# A minibinder against an actinomycete MarR-type protein

The surface covered by the starting binder was a largely helical face of an HTH MarR-type domain-containing protein from Actinomycetes. It combined a hydrophobic patch, a charged rim beside a loop, and part of the helix near the C-terminus.

Target sequence: MTSEHDVPADVLERFGFYARETSTLTILFHSRVAEQMGLSPTDEKCLDLAMRADEPITAGKIAELSGLSTGAVTGVIDRLEKAGYVRRVRDPHDRRKVLVEVTVAEERFGHLFVGAQQTLQEVLAQFTPAEWAVLERYNKTVIDVFRRRVIDG

Starting binder, 71 residues in three helices: SEAKRQFELYFLTPSGAKAFLELYQLAKGNPEDKEISKALFEEYMDATRDGDIPALKRVIRKTEAEIERLQ

The predicted pose of the binder on its target:
Amino acid sequence: MTSEHDVPADVLERFGFYARETSTLTILFHSRVAEQMGLSPTDEKCLDLAMRADEPITAGKIAELSGLSTGAVTGVIDRLEKAGYVRRVRDPHDRRKVLVEVTVAEERFGHLFVGAQQTLQEVLAQFTPAEWAVLERYNKTVIDVFRRRVIDG
Amino acid sequence: SEAKRQFELYFLTPSGAKAFLELYQLAKGNPEDKEISKALFEEYMDATRDGDIPALKRVIRKTEAEIERLQ
């Protein structure tokens, strides 16, 4: 840790409070975004597995990786496809195989992305450009310090 | 597309953080494994900063492979 100034105890306490409250609210905000995406935990697990793959994978591979039955995975894929998060495609090397490809759910994700940007706009617009420079320095410093601290324990 | 990149970044970032935390717990008792987990964490953080989806997917897969090896 590098410090150029002594930090008064009351300043440290207030900023500690801000960090904890922001963390709590960020967790809650992400939970509400997930609800707006319309995904159950099982749906999210299967979508995550399909997204992590370098290339589209089969429903059978998703079942293997998730530990879910083939029937359960088929139902999940049906829901994800209807919602626009995935689509089924034929394997070009074996046209009997059906692959699951991740797509963008344009209507749902588009609305969520705009909403997140509007939330950030609402906060930043209450500050001047000069104040943005200070806020950016603060946030970059937090990221740099916490990044080092995450692995030093 | 940019929309797809943002969608993947939004979804994969928490997934990658969860994988790293699991690896960290498995690796913290062994200096060599701890160093490997540190390198993967830095790679993960760089990928998220740059919005580099291919890099993010690669580091998540490496992290999962390390978790499997240590279990």

Each effect below was judged from a predicted complex, so both structures and outcomes were computed, not measured. Every candidate was made from, and compared with, the best design so far, called the incumbent.

## Candidate 1

E8→L, Y10→V and L12→P, all in helix 1, were predicted to impair binding severely. Binder E8 and L12 had rested on target M51, and Y10 on target V33 and F109. The candidate could not be placed reliably. Proline may have disrupted the helix, though the three effects could not be separated.

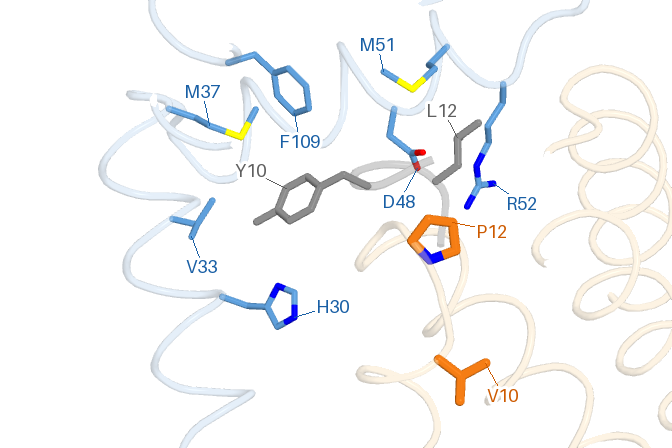
Y10→V and L12→P laid onto the earlier pose near target V33, M51 and F109, with old side chains gray, new ones orange and target residues blue. Here and below, any dashes link polar atoms that lie close in one sampled model; a bond that most other predictions lack is treated as absent in the text.

## Candidate 2

With S15→T in helix 1 and D46→K in helix 2, predicted affinity decreased. Binder S15 had hydrogen-bonded to target D48 and R52, and D46 had formed a salt bridge with target R147. The new pose was uncertain, but lysine facing arginine would plausibly replace attraction with repulsion.

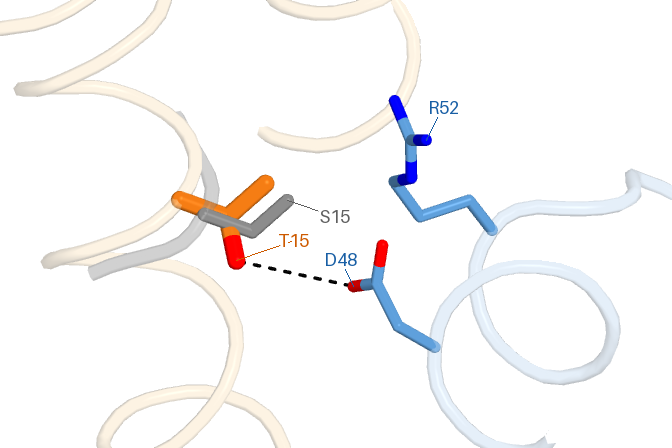
S15→T with target D48 and R52.

## Candidate 3

The combination of D46→Q in helix 2 with I60→E and R61→K in helix 3 was predicted to bind worse. Binder I60 had lain against target R52, while R61 had bonded to that residue's backbone and paired with target D54. No dependable pose emerged. Losing the charge at 46 or the hydrophobic side chain at 60 could have contributed.

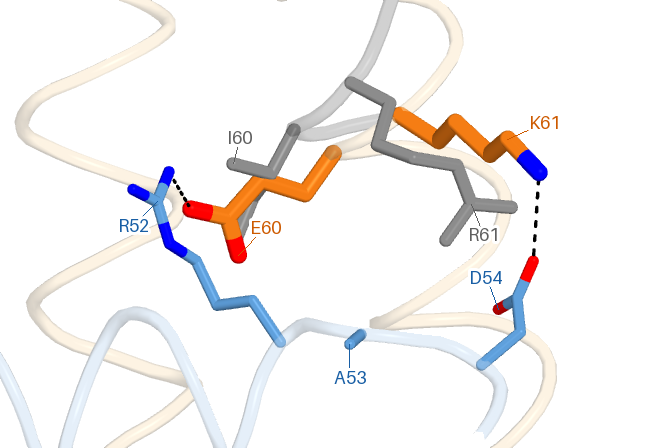
R61→K and I60→E with target R52, A53 and D54.

## Candidate 4

Y10→F and F11→M in helix 1 strengthened the modelled interaction. Binder F10 kept the tyrosine's contacts with target V33 and F109, added H30, A34 and M37, and made a backbone hydrogen bond to H30. Without a hydroxyl, the ring probably suited this largely nonpolar patch better. Binder M11 retained target E44, L47 and M51 but left D48. Both changes entered the incumbent.

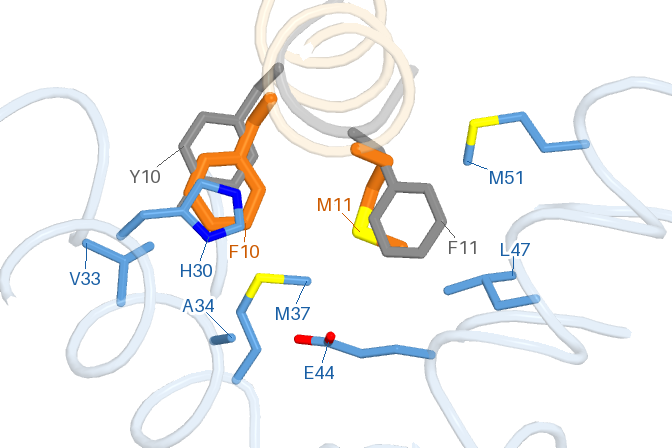
F11→M and Y10→F with target H30, V33, M37, L47 and M51.

## Candidate 5

Predicted affinity fell with K57→W and R61→K in helix 3. Tryptophan lay against target M51 and R52 but lost the lysine's hydrogen bond to the M51 backbone. Binder K61 kept the salt bridge to target D54 without the bond to the R52 backbone. Binder residues 8, 10 and 11 also lost contacts, suggesting that the disturbance reached helix 1.

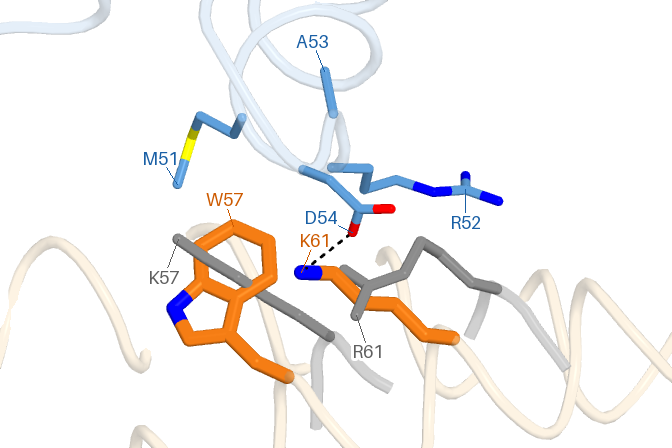
R61→K and K57→W with target M51, R52 and D54.

## Candidate 6

F10→T in helix 1 and E64→N in helix 3 were predicted to impair binding. The complex could not be modelled with confidence. Threonine was probably too small and polar to cover the patch around target V33 as F10 had, and asparagine lacked the charge that had paired binder E64 with target R52.

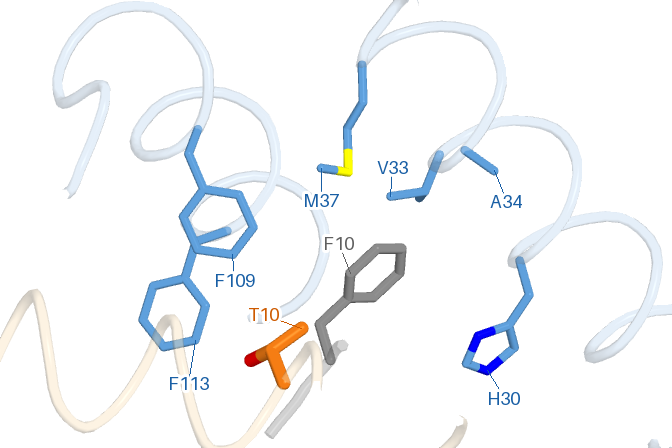
F10→T with target H30, V33, A34 and M37.

## Candidate 7

The modelled interaction weakened with Q6→M, F10→W and P14→Y in helix 1. Binder Q6 had touched target F109 and F113, and both F10 and P14 had touched target H30. Two enlarged side chains may have crowded that histidine, but the pose was too uncertain to tell.

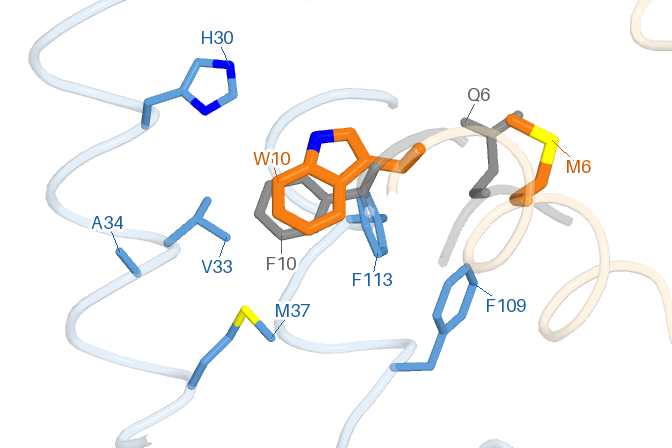
F10→W and Q6→M with target H30, V33, F109 and F113.

## Candidate 8

F7→N and E8→W in helix 1, with E42→W in helix 2, sharply decreased predicted affinity. Binder F7 had sat among target M37, M51, Y85, V104 and F109, with E8 beside M51, while E42 had paired with target R147. No reliable placement was found. A polar amide in hydrophobic surroundings and the loss of an acid were both plausible costs.

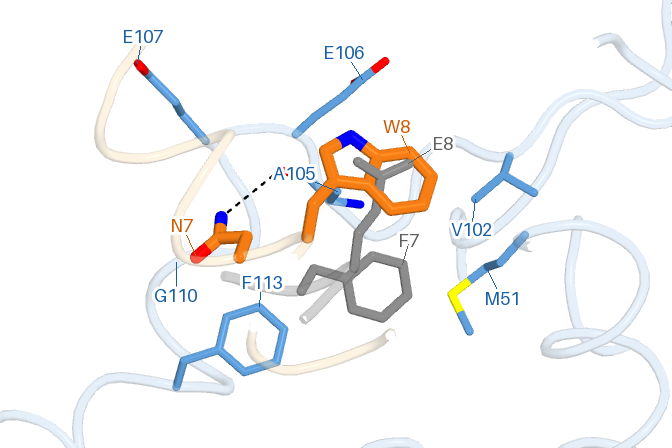
F7→N and E8→W with target M51, V102, E106 and F113.

## Candidate 9

E2→I, F7→L and L21→E, all in helix 1, were predicted to improve binding. Binder position 2 had lacked a steady contact, and now I2 and A3 both made backbone hydrogen bonds to target E106. Removing an acid near that glutamate may have helped. Binder L7 kept most of the phenylalanine's neighbours, exchanging target F109 for F113, and position 21 stayed off the interface. Although binder F10, L12 and F20 each lost some contact, this candidate became the incumbent.

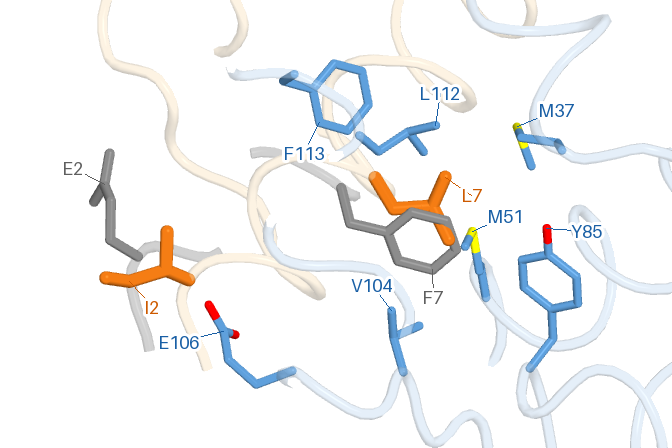
F7→L and E2→I with target M37, M51, V104, E106 and F113.

## Candidate 10

Carrying I2→Y and F10→M in helix 1, this candidate was predicted to bind worse. Tyrosine touched target E106 without the earlier backbone hydrogen bond. Methionine kept target V33, M37 and F113 but lost H30 and A34, suggesting that a flexible chain covered the patch less well than the ring.

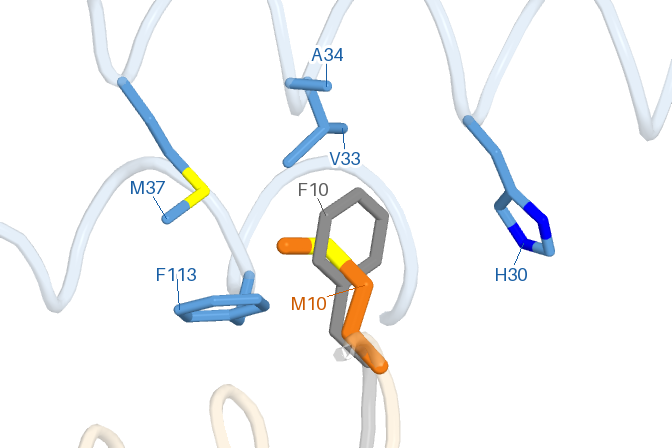
F10→M with target H30, V33, A34, M37 and F113.

## Candidate 11

K4→Y in helix 1 and E42→Y in helix 2 made the modelled interaction much weaker. Binder Y4 touched target V102 and V104, as lysine had. Binder Y42 lay against target R147 and I151, but the salt bridge and backbone hydrogen bond to R147 were gone, the likelier cost. Binder L7, M11 and S15 also lost contacts.

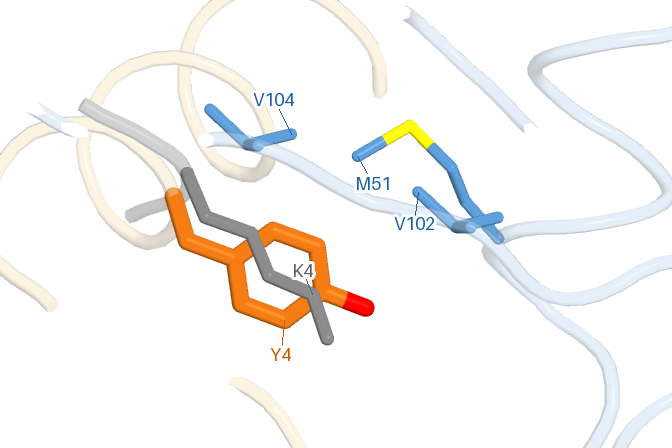
K4→Y with target M51, V102 and V104.

## Candidate 12

R61→Y and E64→N in helix 3 left predicted affinity about the same. Binder Y61 gave up the bonds to target R52 and D54, and N64 only grazed R52. Binder L12 gained contact with R52 as S15 lost its hydrogen bond there. The two salt bridges thus appeared dispensable, which pointed to F10→T as the larger problem in candidate 6. The incumbent was retained.

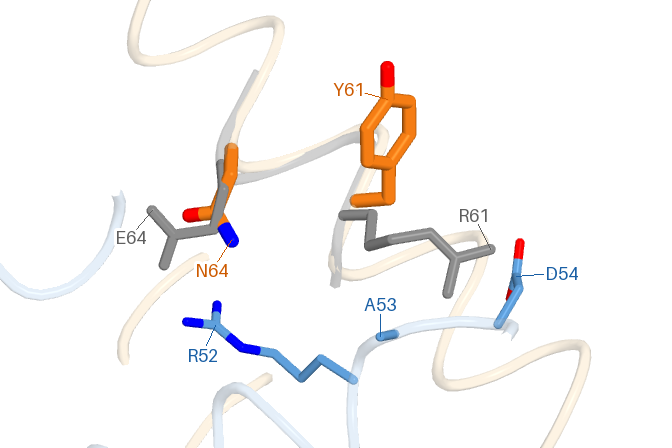
R61→Y and E64→N with target R52, A53 and D54.

## Candidate 13

Predicted affinity dropped steeply with I60→A and E64→A in helix 3. Both original side chains had met target R52, and the shortened pair gave no trustworthy pose. Since the E64 salt bridge had seemed expendable, the likelier cause was the loss of isoleucine, which may have supported both the arginine and the binder's own fold.

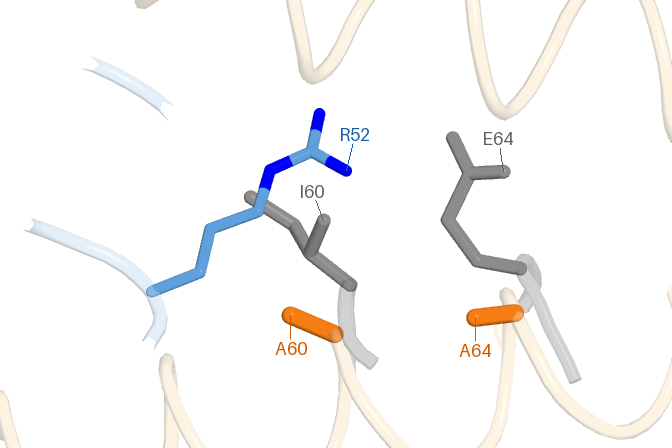
I60→A and E64→A laid onto the earlier pose beside target R52.

## Candidate 14

With L7→V and M in place of glutamate through E8→M, both in helix 1, the binder was predicted to bind better. Valine kept only target V104, giving up M37, M51, Y85 and F113. Methionine stayed against target M51, arguably a better partner for a nonpolar chain than for an acid. Binder K57 gained a hydrogen bond to the backbone of target A53, while E42 and R61 lost hydrogen bonds. The contacts did not clearly explain the gain. Both changes were carried forward.

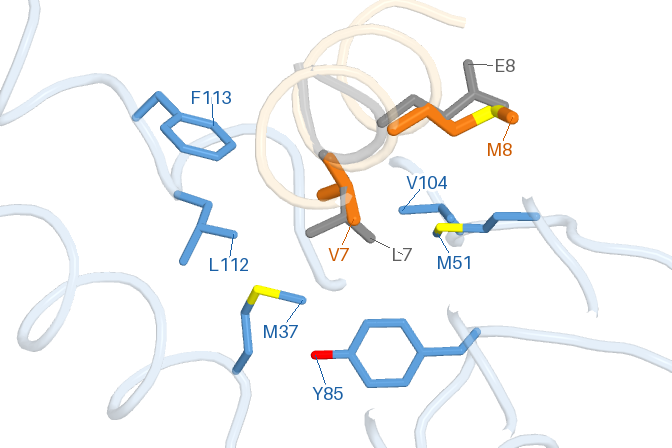
L7→V and E8→M with target M37, M51, Y85, V104 and F113.

## Candidate 15

F10→L in helix 1, with F41→W and E42→Q in helix 2, was predicted to impair binding greatly. Leucine retained only target F113 from the ring's broad patch. Binder W41 kept target V150 and I151 but left R147, which neutral Q42 scarcely reached. Two separate parts of the interface had thinned at once.

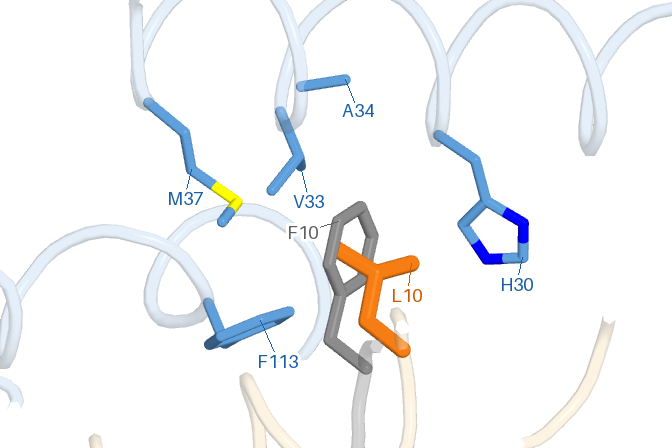
F10→L with target H30, V33, A34, M37 and F113.

## Candidate 16

The modelled interaction became far weaker with V7→Y and L12→V in helix 1. Tyrosine reached target M37, M51, Y85 and F113 but left V104, and binder V12 kept the leucine's contacts with target M51 and R52. Binder I2 and A3 lost their bonds to target E106, and K4 left target V102. The larger side chain may have displaced the start of the helix.

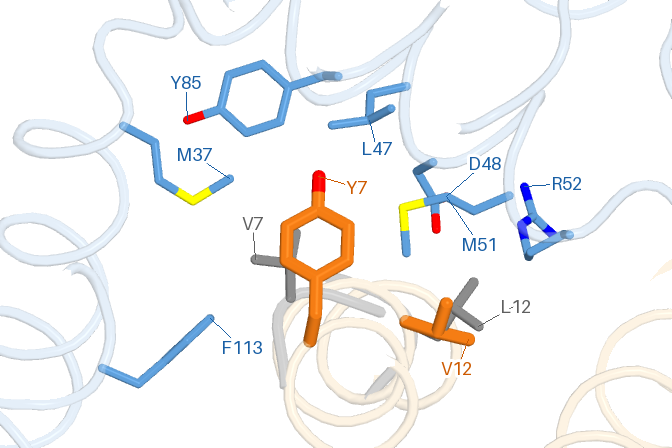
V7→Y and L12→V with target M37, M51, R52, Y85 and F113.

## Candidate 17

Q6→A in helix 1 and D46→W in helix 2 decreased predicted affinity. Alanine still touched target F113, whereas tryptophan found no steady partner. The salt bridge from binder position 46 to target R147 vanished, as did the contacts of F41 and E42 with it, suggesting that the aspartate helped position that arginine.

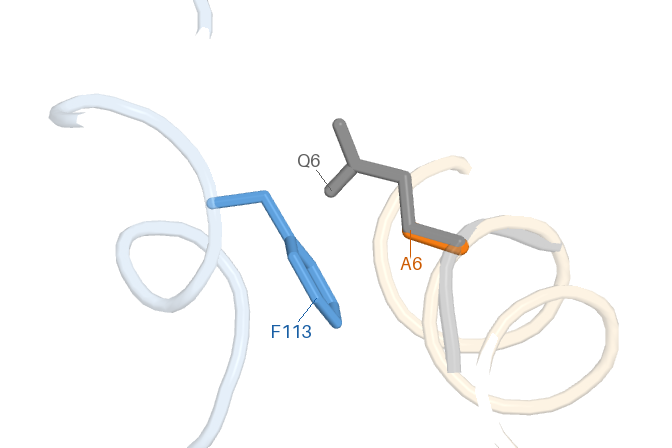
Q6→A with target F113.

## Candidate 18

L12→M in helix 1 and M45→Q in helix 2 were predicted to impair binding. Binder M12 kept target M51 and R52, and Q45 added a hydrogen bond to target R147. However, binder D46 lost its salt bridge to R147, F41 left target V150, and S15 lost its bond to target D48. These losses apparently outweighed the gains.

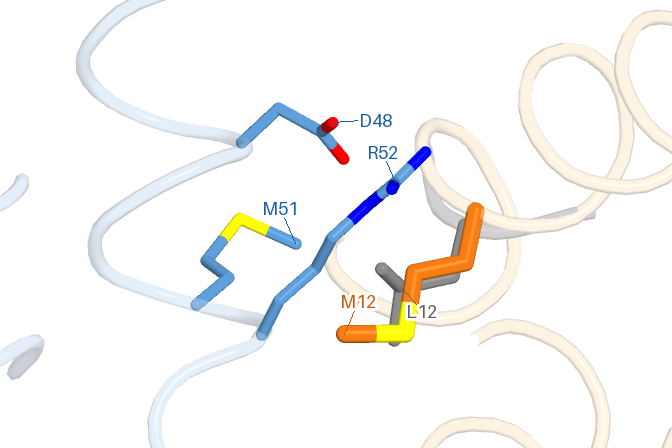
L12→M with target D48, M51 and R52.

## Candidate 19

Predicted affinity increased with F20→I in helix 1 and S37→W in helix 2. Binder F20 had touched target V150 and I151, while S37 had no steady partner. Afterwards I20 was off the interface and W37 covered both residues. The indole probably shielded this hydrophobic spot better, perhaps in space freed by the smaller isoleucine. Both changes were kept.

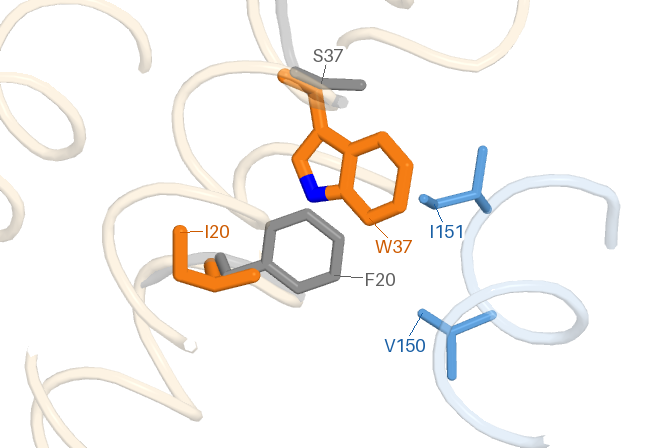
S37→W and F20→I with target V150 and I151.

## The final design

Candidate 19 was the best overall, with a confidently modelled interface and far better predicted binding than the start. It carried E2→I, F7→V, E8→M, Y10→F, F11→M, F20→I, L21→E and S37→W.

Final binder: SIAKRQVMLFMLTPSGAKAIEELYQLAKGNPEDKEIWKALFEEYMDATRDGDIPALKRVIRKTEAEIERLQ

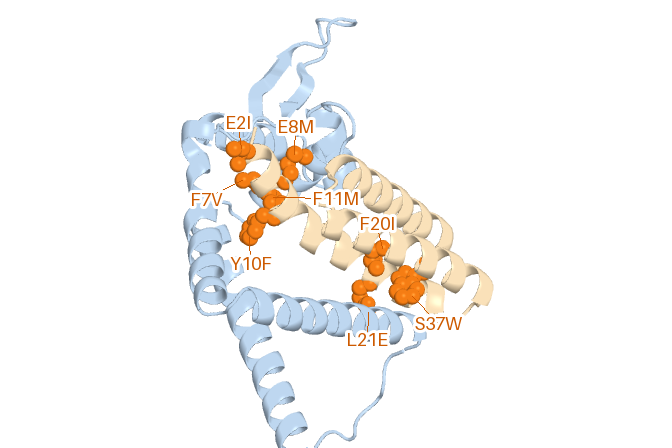
The whole final complex, with the target pale blue, the binder pale orange and side chains that differ from the start as orange spheres.

## What the predictions favored

Changes always came in groups, so these preferences were inferred rather than isolated.

On binder helix 1, the predictions favored phenylalanine at 10 over target H30, V33, A34, M37 and F113. Smaller, flexible and bulkier replacements all appeared in weaker candidates. They also favored a compact hydrophobic residue at 7, and M8, M11 and L12 around target M51. Backbone hydrogen bonds from positions 2 and 3 to target E106 held the start of the helix, and S15 bonded to target D48 and R52.

On helix 2, they favored acids at 42 and 46 beside target R147, supported by M45, and aromatic W37 and F41 over target V150 and I151. On helix 3, they favored I60 against target R52 and K57 near the adjoining backbone, while the charges at 61 and 64 seemed optional.

The changes to avoid, on these predictions, were removing either acid near target R147, replacing binder F10, shrinking or charging I60, and placing asparagine or tyrosine at 7 or proline at 12.